# Side-chain changes in a minibinder against a LURP-one-related protein

Strand backbone, aromatic rings and charged groups lay close together at this site on a LURP-one-related family protein from Thalassotalea euphylliae. The chemical problem was to cover the nonpolar surface while providing partners for the polar groups around it. All structures were generated by a model, and the effects on binding were predicted from a score of those interfaces, not measured.

Target sequence: MKQKLLSFRDSFKIFDEDDQLAFIAKGGFFSIRKGLTLMLPDETQVARIKQKLIAWKPTFYITLATGECCKIKKCFWPLFTSRFVLTTPKAQVTIEGDLLSHEYQFSVDGEEIAYVSKRWFSLGDSYGIEIKYEGDIPLMLAAAATIDLVNHNDGGAFDSD

Starting binder sequence: SREEAKRRIREAAERGRISQRLLERLLAAVDANPERGRNAEREAERRAAESGPVIYFRIRRPR

A model of the two together, with the target as the first chain:
Amino acid sequence: MKQKLLSFRDSFKIFDEDDQLAFIAKGGFFSIRKGLTLMLPDETQVARIKQKLIAWKPTFYITLATGECCKIKKCFWPLFTSRFVLTTPKAQVTIEGDLLSHEYQFSVDGEEIAYVSKRWFSLGDSYGIEIKYEGDIPLMLAAAATIDLVNHNDGGAFDSD
Amino acid sequence: SREEAKRRIREAAERGRISQRLLERLLAAVDANPERGRNAEREAERRAAESGPVIYFRIRRPR
């Protein structure tokens, strides 16, 4: 009975601090890989996220509308710790904290460049992200949405799914 | 209706459809006048209709 409608079940609406709709993220399968498309409200694509088909750790490619291609990968360093690394042409971004509780940071060389927190909301899976540099908005949003996609899968499937 | 509007707005916030900041703005609009109250109620209804989580972002301002 349960049918996964990935296009709409993984849909996210993204608002700016003035409560205006700024982006939409839509999930779905394109061929055999999971993905997300980040777009403006008029459906202009600003980023595309695709799962890497064969990887040791969950890995996704993020292609920005500028053409910049980035890679986000889940890591377990140090032991028993979950974090992600986002590799861009210019920098390596470390993503760490309590990823399941939506309390985590993005940093480059020890400088925090974004922070994700649920304290903007009372309950639910909604959260806010504070971003240091305006030019990072599409990449930070794409990465946060990707982490949600990965955490959803990790919590649901292990053996008999 | 005015008390009912506030209750519905608070319910949307408790389900994660409305941020705490937006909640305060919408409740204040209900108290301000009927036109702003109706607009606030319509916005809360739009947010309550969302089937998934919402994400907010802002730019951190330097000191």

The 63-residue binder began with its single strand, residues 54 to 59, hydrogen-bonded between two target strands. Each variant was built on the best design so far, the incumbent, and its changes were kept only if it replaced that design. All changes were made in the binder.

## Phe57Leu

Phe57, in the middle of the binder's strand, sat among the target's Ile14, Phe15, Asp16, Ala22, Phe23, Ile137 and Leu141. With leucine there, the variant was inferior by the score. No reliable pose emerged, perhaps because the smaller side chain underfilled this largely hydrophobic pocket.

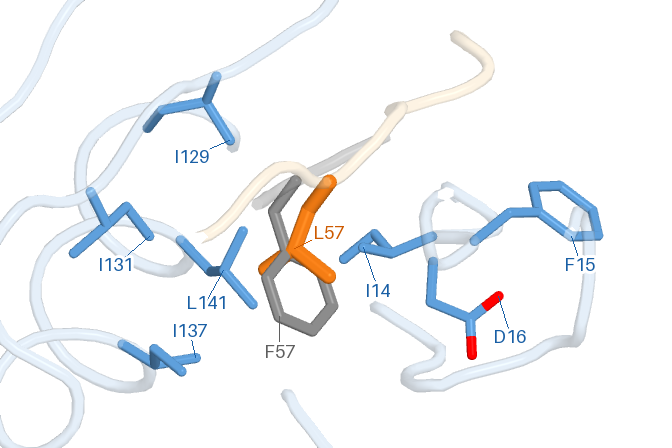
Phe57Leu near target Ile14, Ile137 and Leu141, with the old side chain gray, the new one orange and target residues blue. Dashes in these pictures mark polar contacts in a single prediction; a bond that most other predictions lack is treated as absent in the text.

## Glu14Arg and Tyr56Val

Glu14, in the first helix, grazed the target's Leu123. Strand residue Tyr56 lay against the target's Phe15, Trp120 and Phe121 and hydrogen-bonded to its Asp19.

This variant was far superior by the score and became the incumbent. Arg14 remained peripheral, while Val56 gave up Asp19 but kept the aromatic neighbors and the backbone bonds to target Tyr127 and Ile129. Valine's preference for strands may have helped, as might arginine's charge near an acidic target, but the two were not separated.

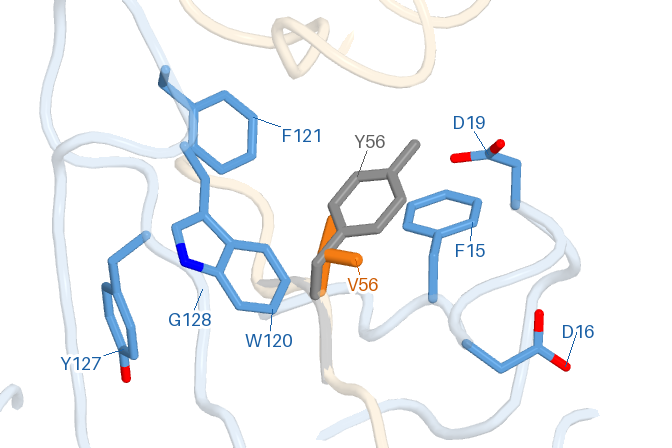
Tyr56Val beside target Phe15, Asp19, Trp120 and Phe121.

## Ala13Val, Arg58Gly and Arg60Thr

Ala13, in the first helix, brushed the target's Ser122. Arg58 on the strand and Arg60 just beyond it both formed salt bridges with target Glu130, and Arg60 also reached Glu112. The score rated the variant far inferior, and its placement was uncertain. Losing both positive charges and putting a flexible glycine in the strand were plausible causes.

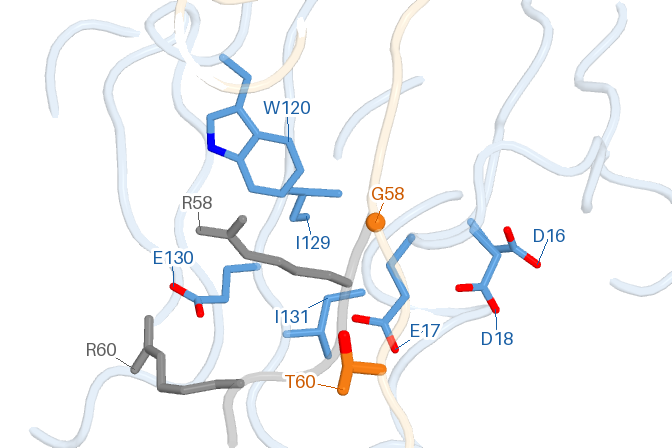
Arg58Gly and Arg60Thr overlaid on the incumbent's pose, near target Glu17, Trp120 and Glu130.

## Gln20Lys

Gln20, in the second helix, shared a backbone hydrogen bond with the target's Trp120. Lysine proved far inferior by the score, with no dependable pose. The contacts did not explain this, since lysine could in principle make the same bond.

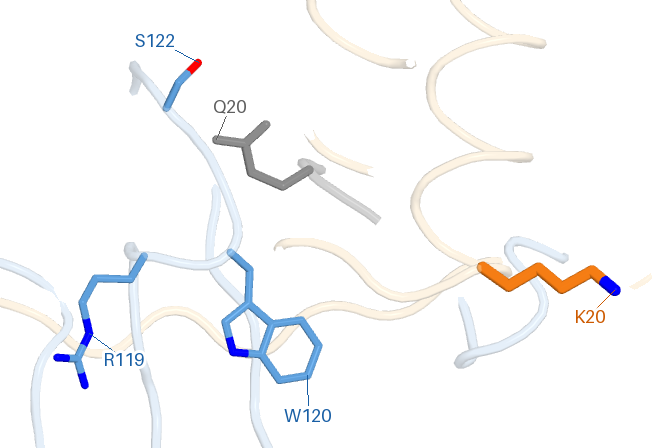
Gln20Lys overlaid on the incumbent's pose, beside target Arg119, Trp120 and Ser122.

## Ser19Leu, Val54Arg and Arg58Val

Loop residue Ser19 touched the target's Phe121, Val54 lay against its Phe15 and Phe121, and Arg58 paired with its Glu130. Together the changes were far inferior by the score, and the model could not place the binder with confidence. Bringing a charge to the aromatic patch while removing one from the acidic patch may have mismatched both.

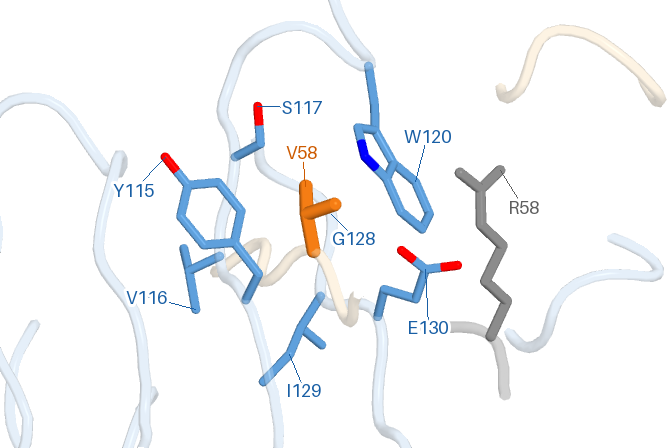
Arg58Val overlaid on the incumbent's pose, near target Trp120 and Glu130.

## Leu22Tyr

Leu22, in the second helix, rested against the target's Asp19. By the score, tyrosine was superior, and this variant took over as incumbent. Tyr22 had the same partner and no new hydrogen bond. Its broad ring and polar tip may have suited this charged edge better than leucine did.

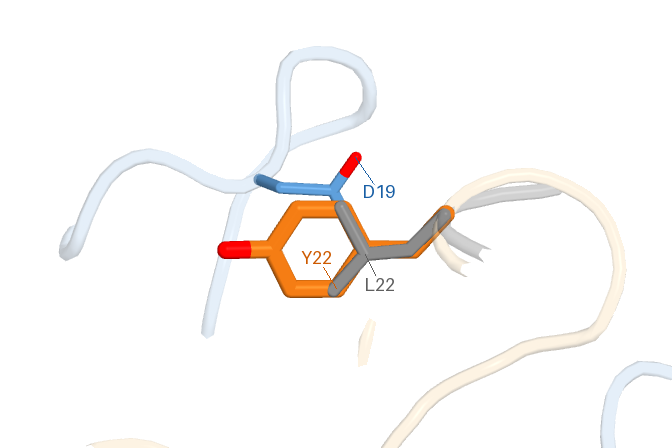
Leu22Tyr beside target Asp19.

## Arg21Lys, Glu50Ser and Val56Tyr

Arg21, in the second helix, skimmed the target's Glu17, loop residue Glu50 made a salt bridge with its Lys13, and Val56 sat on its aromatic patch.

The variant came out far inferior by the score. Lys21 stayed marginal, Ser50 had no lasting contact, and Tyr56 regained its hydrogen bond to target Asp19. That bond was evidently not enough, and the lost salt bridge, the bulkier ring or both may have been responsible.

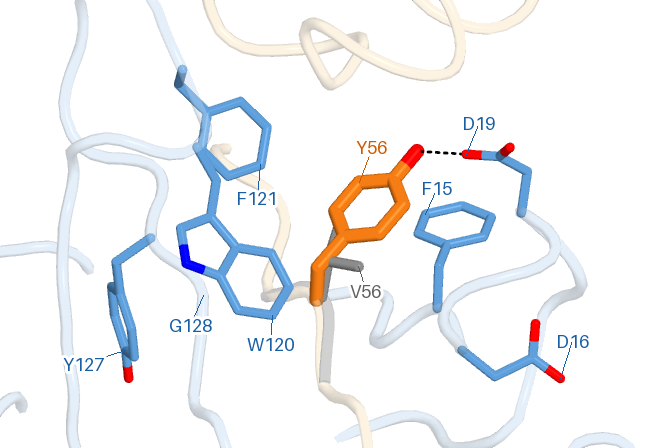
Val56Tyr among target Phe15, Asp19, Trp120 and Phe121.

## Ala5Pro, Gln20Lys and Glu45Arg

Ala5 and Glu45, in the first and third helices, had no persistent target contact, and Gln20 had its backbone bond to target Trp120. The combination was superior by the score and became the incumbent.

Lys20 kept that bond, added one to the backbone of target Arg119, and lay along Trp120, Phe121 and Ser122. Pro5 and Arg45 stayed off the interface. Since Gln20Lys alone had been far inferior, its effect apparently depended on context, perhaps through altered helix arrangement or overall charge.

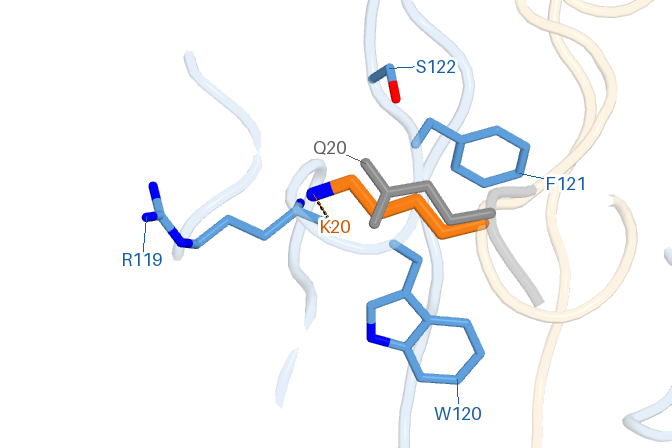
Gln20Lys alongside target Arg119, Trp120, Phe121 and Ser122.

## Arg17Ala, Ile18Glu and Arg21Gln

Loop residues Arg17 and Ile18 lightly touched the target's Phe121, Arg17 also brushed its Ser126, and Arg21 grazed its Glu17. This set was far inferior by the score and yielded no trustworthy pose. Such faint contacts explained little, though a more negative binder might have been repelled by the target's acidic loop.

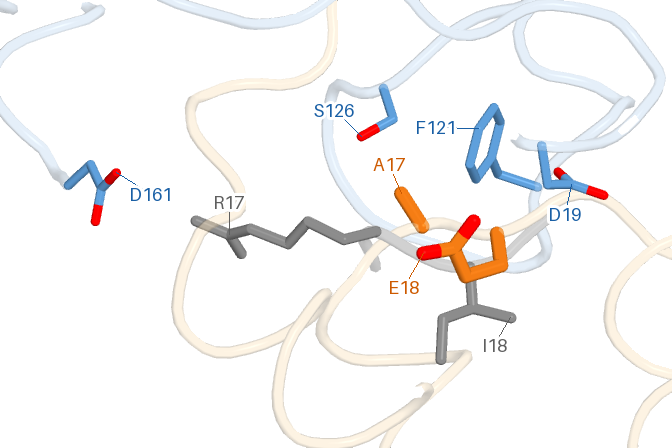
Arg17Ala and Ile18Glu overlaid on the incumbent's pose, near target Asp19, Phe121 and Ser126.

## Glu50Asp, Ile55Leu and Arg60Leu

Glu50 paired with the target's Lys13, strand residue Ile55 nestled against its Phe12, Ile14 and Tyr127, and Arg60 bridged its Glu112 and Glu130. The score placed the variant far below the incumbent, and no pose was well defined. Leu60 could form no salt bridges, while the shorter Asp50 and differently branched Leu55 may have fitted less well.

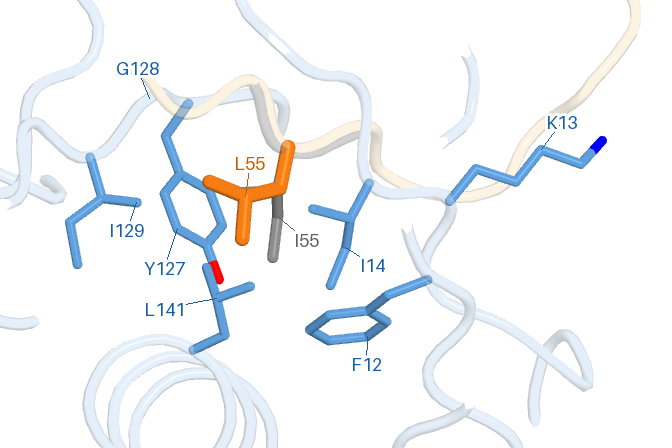
Ile55Leu beside target Phe12, Ile14 and Tyr127.

## Arg17Ser and Ser19Trp

Both loop residues met the target's Phe121, Arg17 only faintly. The pair was far inferior by the score, leaving the binder's position unresolved. Tryptophan may have crowded the loop, although the loss of arginine could also have mattered.

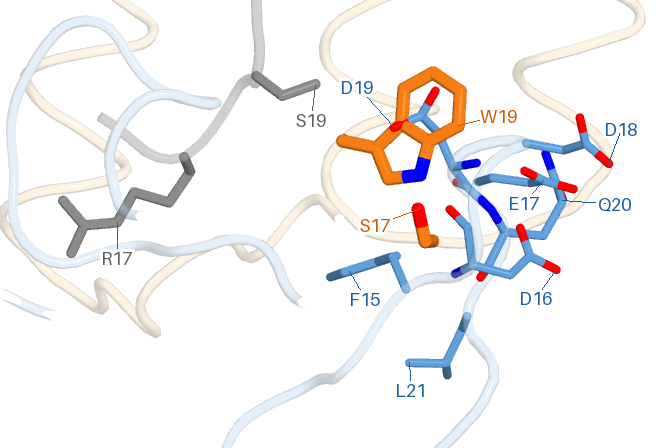
Ser19Trp and Arg17Ser overlaid on the incumbent's pose, near target Phe15, Glu17 and Asp19.

## Tyr22Glu

Tyr22 leaned on the target's Asp19. Glutamate was far inferior by the score and gave no convincing pose. This single change probably set a carboxylate against the target's Asp18 and Asp19 while also removing the ring's packing surface.

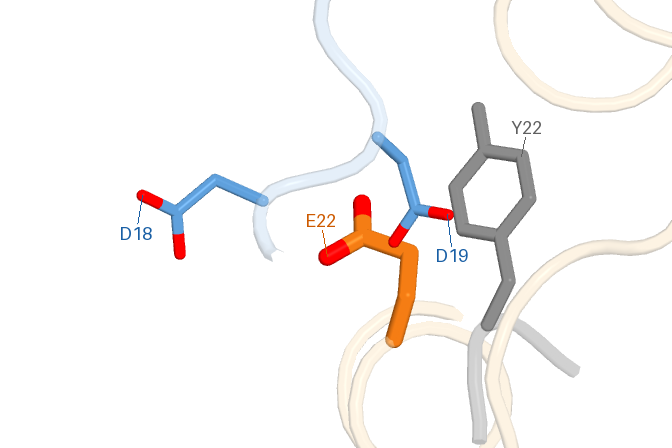
Tyr22Glu overlaid on the incumbent's pose, beside target Asp18 and Asp19.

## Glu50Lys and Val56Asn

Glu50 had the target's Lys13 as its partner, and Val56 contacted its Phe15, Trp120 and Phe121. By the score, the result was far inferior. The binder adopted another pose, with Lys50 bridging target Glu112 and Glu130 and Asn56 hydrogen-bonding to Glu17. Charge reversal and lost hydrophobic packing could each have disfavored the original arrangement.

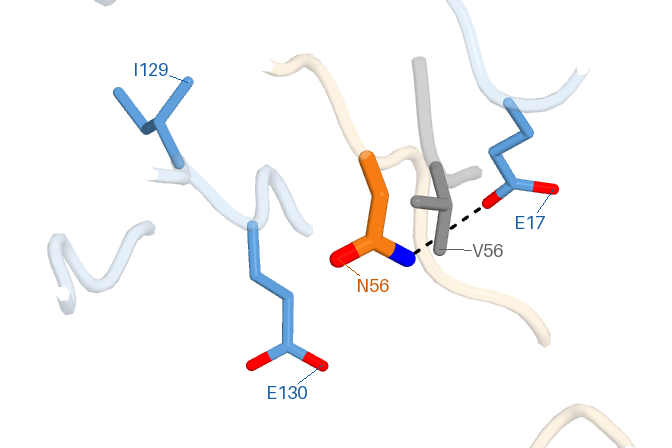
Val56Asn near target Glu17 and Glu130, with the incumbent overlaid on the variant's pose.

## Lys20Arg, Val56Tyr and Arg60Glu

Lys20 ran along the target's loop from Arg119 to Ser122, Val56 met its aromatic patch, and Arg60 engaged its Glu112 and Glu130.

The variant was far inferior by the score and docked differently. Arg20 and Tyr56 each touched target Trp120 and Glu130, while Glu60 moved to Lys13 and Phe15. Repulsion from the target's glutamates may have driven that move.

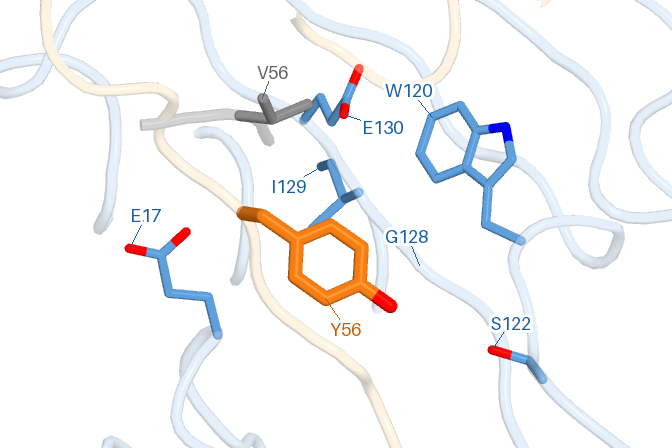
Val56Tyr near target Glu17, Trp120 and Glu130, with the incumbent overlaid on the variant's pose.

## Lys20Leu, Glu50Ser and Arg58His

Lys20 hydrogen-bonded to the backbone of target Arg119, while Glu50 and Arg58 formed salt bridges with target Lys13 and Glu130, respectively. The score judged these changes far inferior, and no credible pose was found. Leucine, serine and a mostly neutral histidine were unlikely to reproduce those interactions.

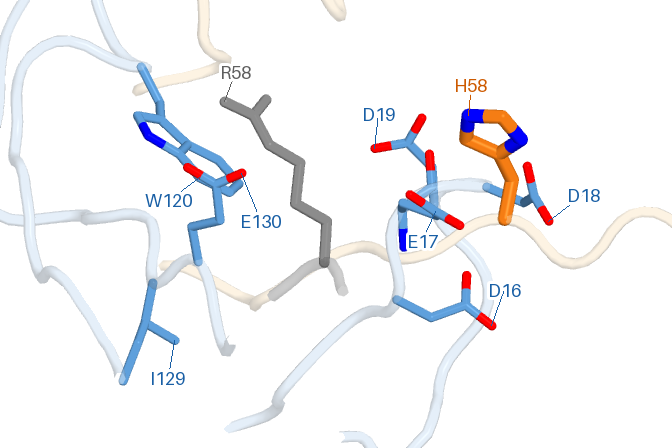
Arg58His overlaid on the incumbent's pose, near target Glu17, Trp120 and Glu130.

## Val54Arg, Phe57Leu and Arg60Glu

Val54 touched the target's Phe15 and Phe121, Phe57 filled its hydrophobic pocket, and Arg60 faced its glutamate pair. This variant was far inferior by the score.

In a changed pose, Arg54 paired with target Glu130 and Glu60 lay by Lys13, while Leu57 kept only some of the pocket contacts. The strand appeared to have turned around, perhaps following its rearranged charges.

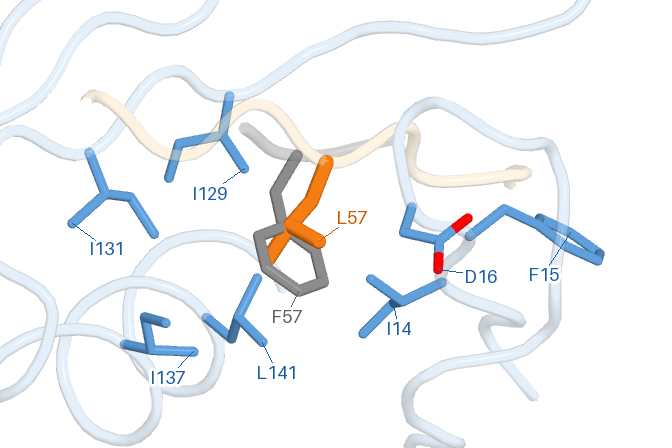
Phe57Leu among target Ile14, Asp16, Ile129 and Leu141.

## Arg58Ala and Arg60Glu

Both arginines formed salt bridges with the target's Glu130, and Arg58 also lay against its Glu17 and Trp120. Replacing them was far inferior by the score. The pose shifted, taking Ala58 to target Phe15 and Phe121 and Glu60 once more to Lys13. That recurrence suggested that charge at this end helped orient the strand.

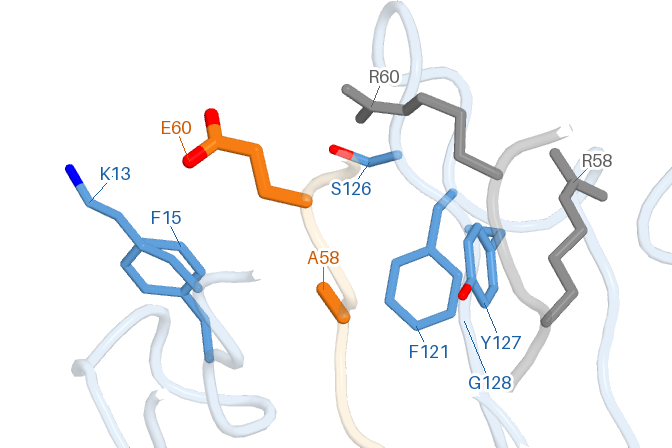
Arg58Ala and Arg60Glu near target Lys13, Phe15 and Phe121, with the incumbent overlaid on the variant's pose.

## Val54Ile and Phe57Gln

Val54 rested on the target's Phe15 and Phe121, and Phe57 occupied the pocket lined by its Ile14, Phe23, Ile137 and Leu141. The variant ranked as far inferior by the score.

Ile54 preserved valine's contacts, but Gln57 retained only its backbone bonds and its packing against target Ile14. Binder Val56, Ile59 and Arg61 also lost their contacts with target Phe15, Ile131 and Glu17, respectively. A polar amide in the hydrophobic pocket was the likelier cause.

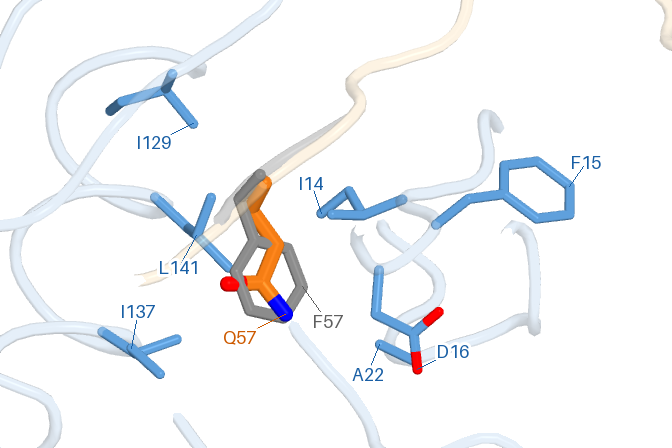
Phe57Gln among target Ile14, Ala22, Ile137 and Leu141.

## Tyr22Ser, Arg47His and Ser51Gln

Tyr22 touched the target's Asp19. Arg47, in the third helix, lay on target Phe15 and hydrogen-bonded to the Asp19 backbone, while loop residue Ser51 had no regular partner. By the score the variant was far inferior, and its pose remained in doubt. Shorter side chains at 22 and 47 may have left that part of the target uncovered.

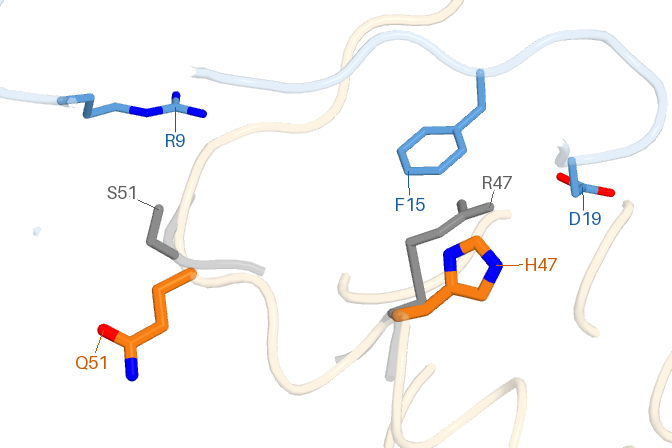
Arg47His and Ser51Gln overlaid on the incumbent's pose, near target Arg9, Phe15 and Asp19.

## The resulting design and what the target favored

The best design carried Ala5Pro, Glu14Arg, Gln20Lys, Leu22Tyr, Glu45Arg and Tyr56Val. It was far superior to the start by the score, and its interface was predicted with confidence.

Final binder sequence: SREEPKRRIREAARRGRISKRYLERLLAAVDANPERGRNAEREARRRAAESGPVIVFRIRRPR

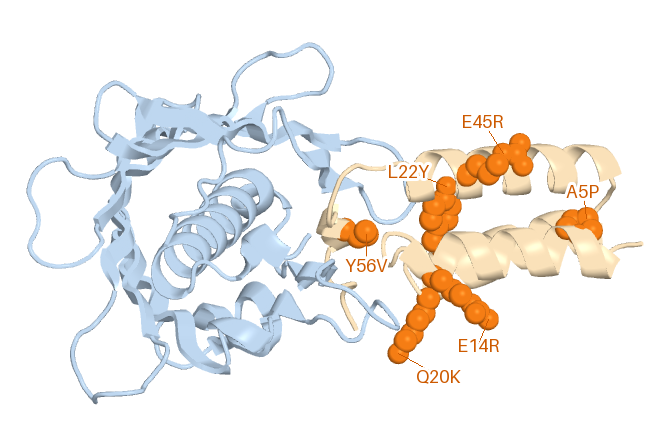
The final complex, with the target pale blue, the binder pale orange and side chains that differ from the start as orange spheres.

The predictions favored a binder strand paired with the target's backbone on both sides, along Lys13 to Glu17 and Tyr127 to Ile131. Its hydrophobic core was Phe57 in the pocket, flanked by Ile55 and Ile59, with compact Val54 and Val56 against the target's aromatic patch.

Around that core, they favored complementary charges: binder Arg58 and Arg60 at target Glu130, Arg61 at Glu17, and Glu50 at Lys13. Binder Tyr22, Arg25 and Arg47 covered the region of target Asp19. Lys20 suited the target's Trp120 loop, but was favored only in the company of Pro5 and Arg45.

The clearest things to avoid, each shown by a single change, were leucine in place of Phe57 and glutamate at binder position 22. Combined changes also argued, less directly, against a polar residue at 57, arginine at 54, tyrosine or asparagine at 56, and removing or reversing the charges at 50, 58 and 60.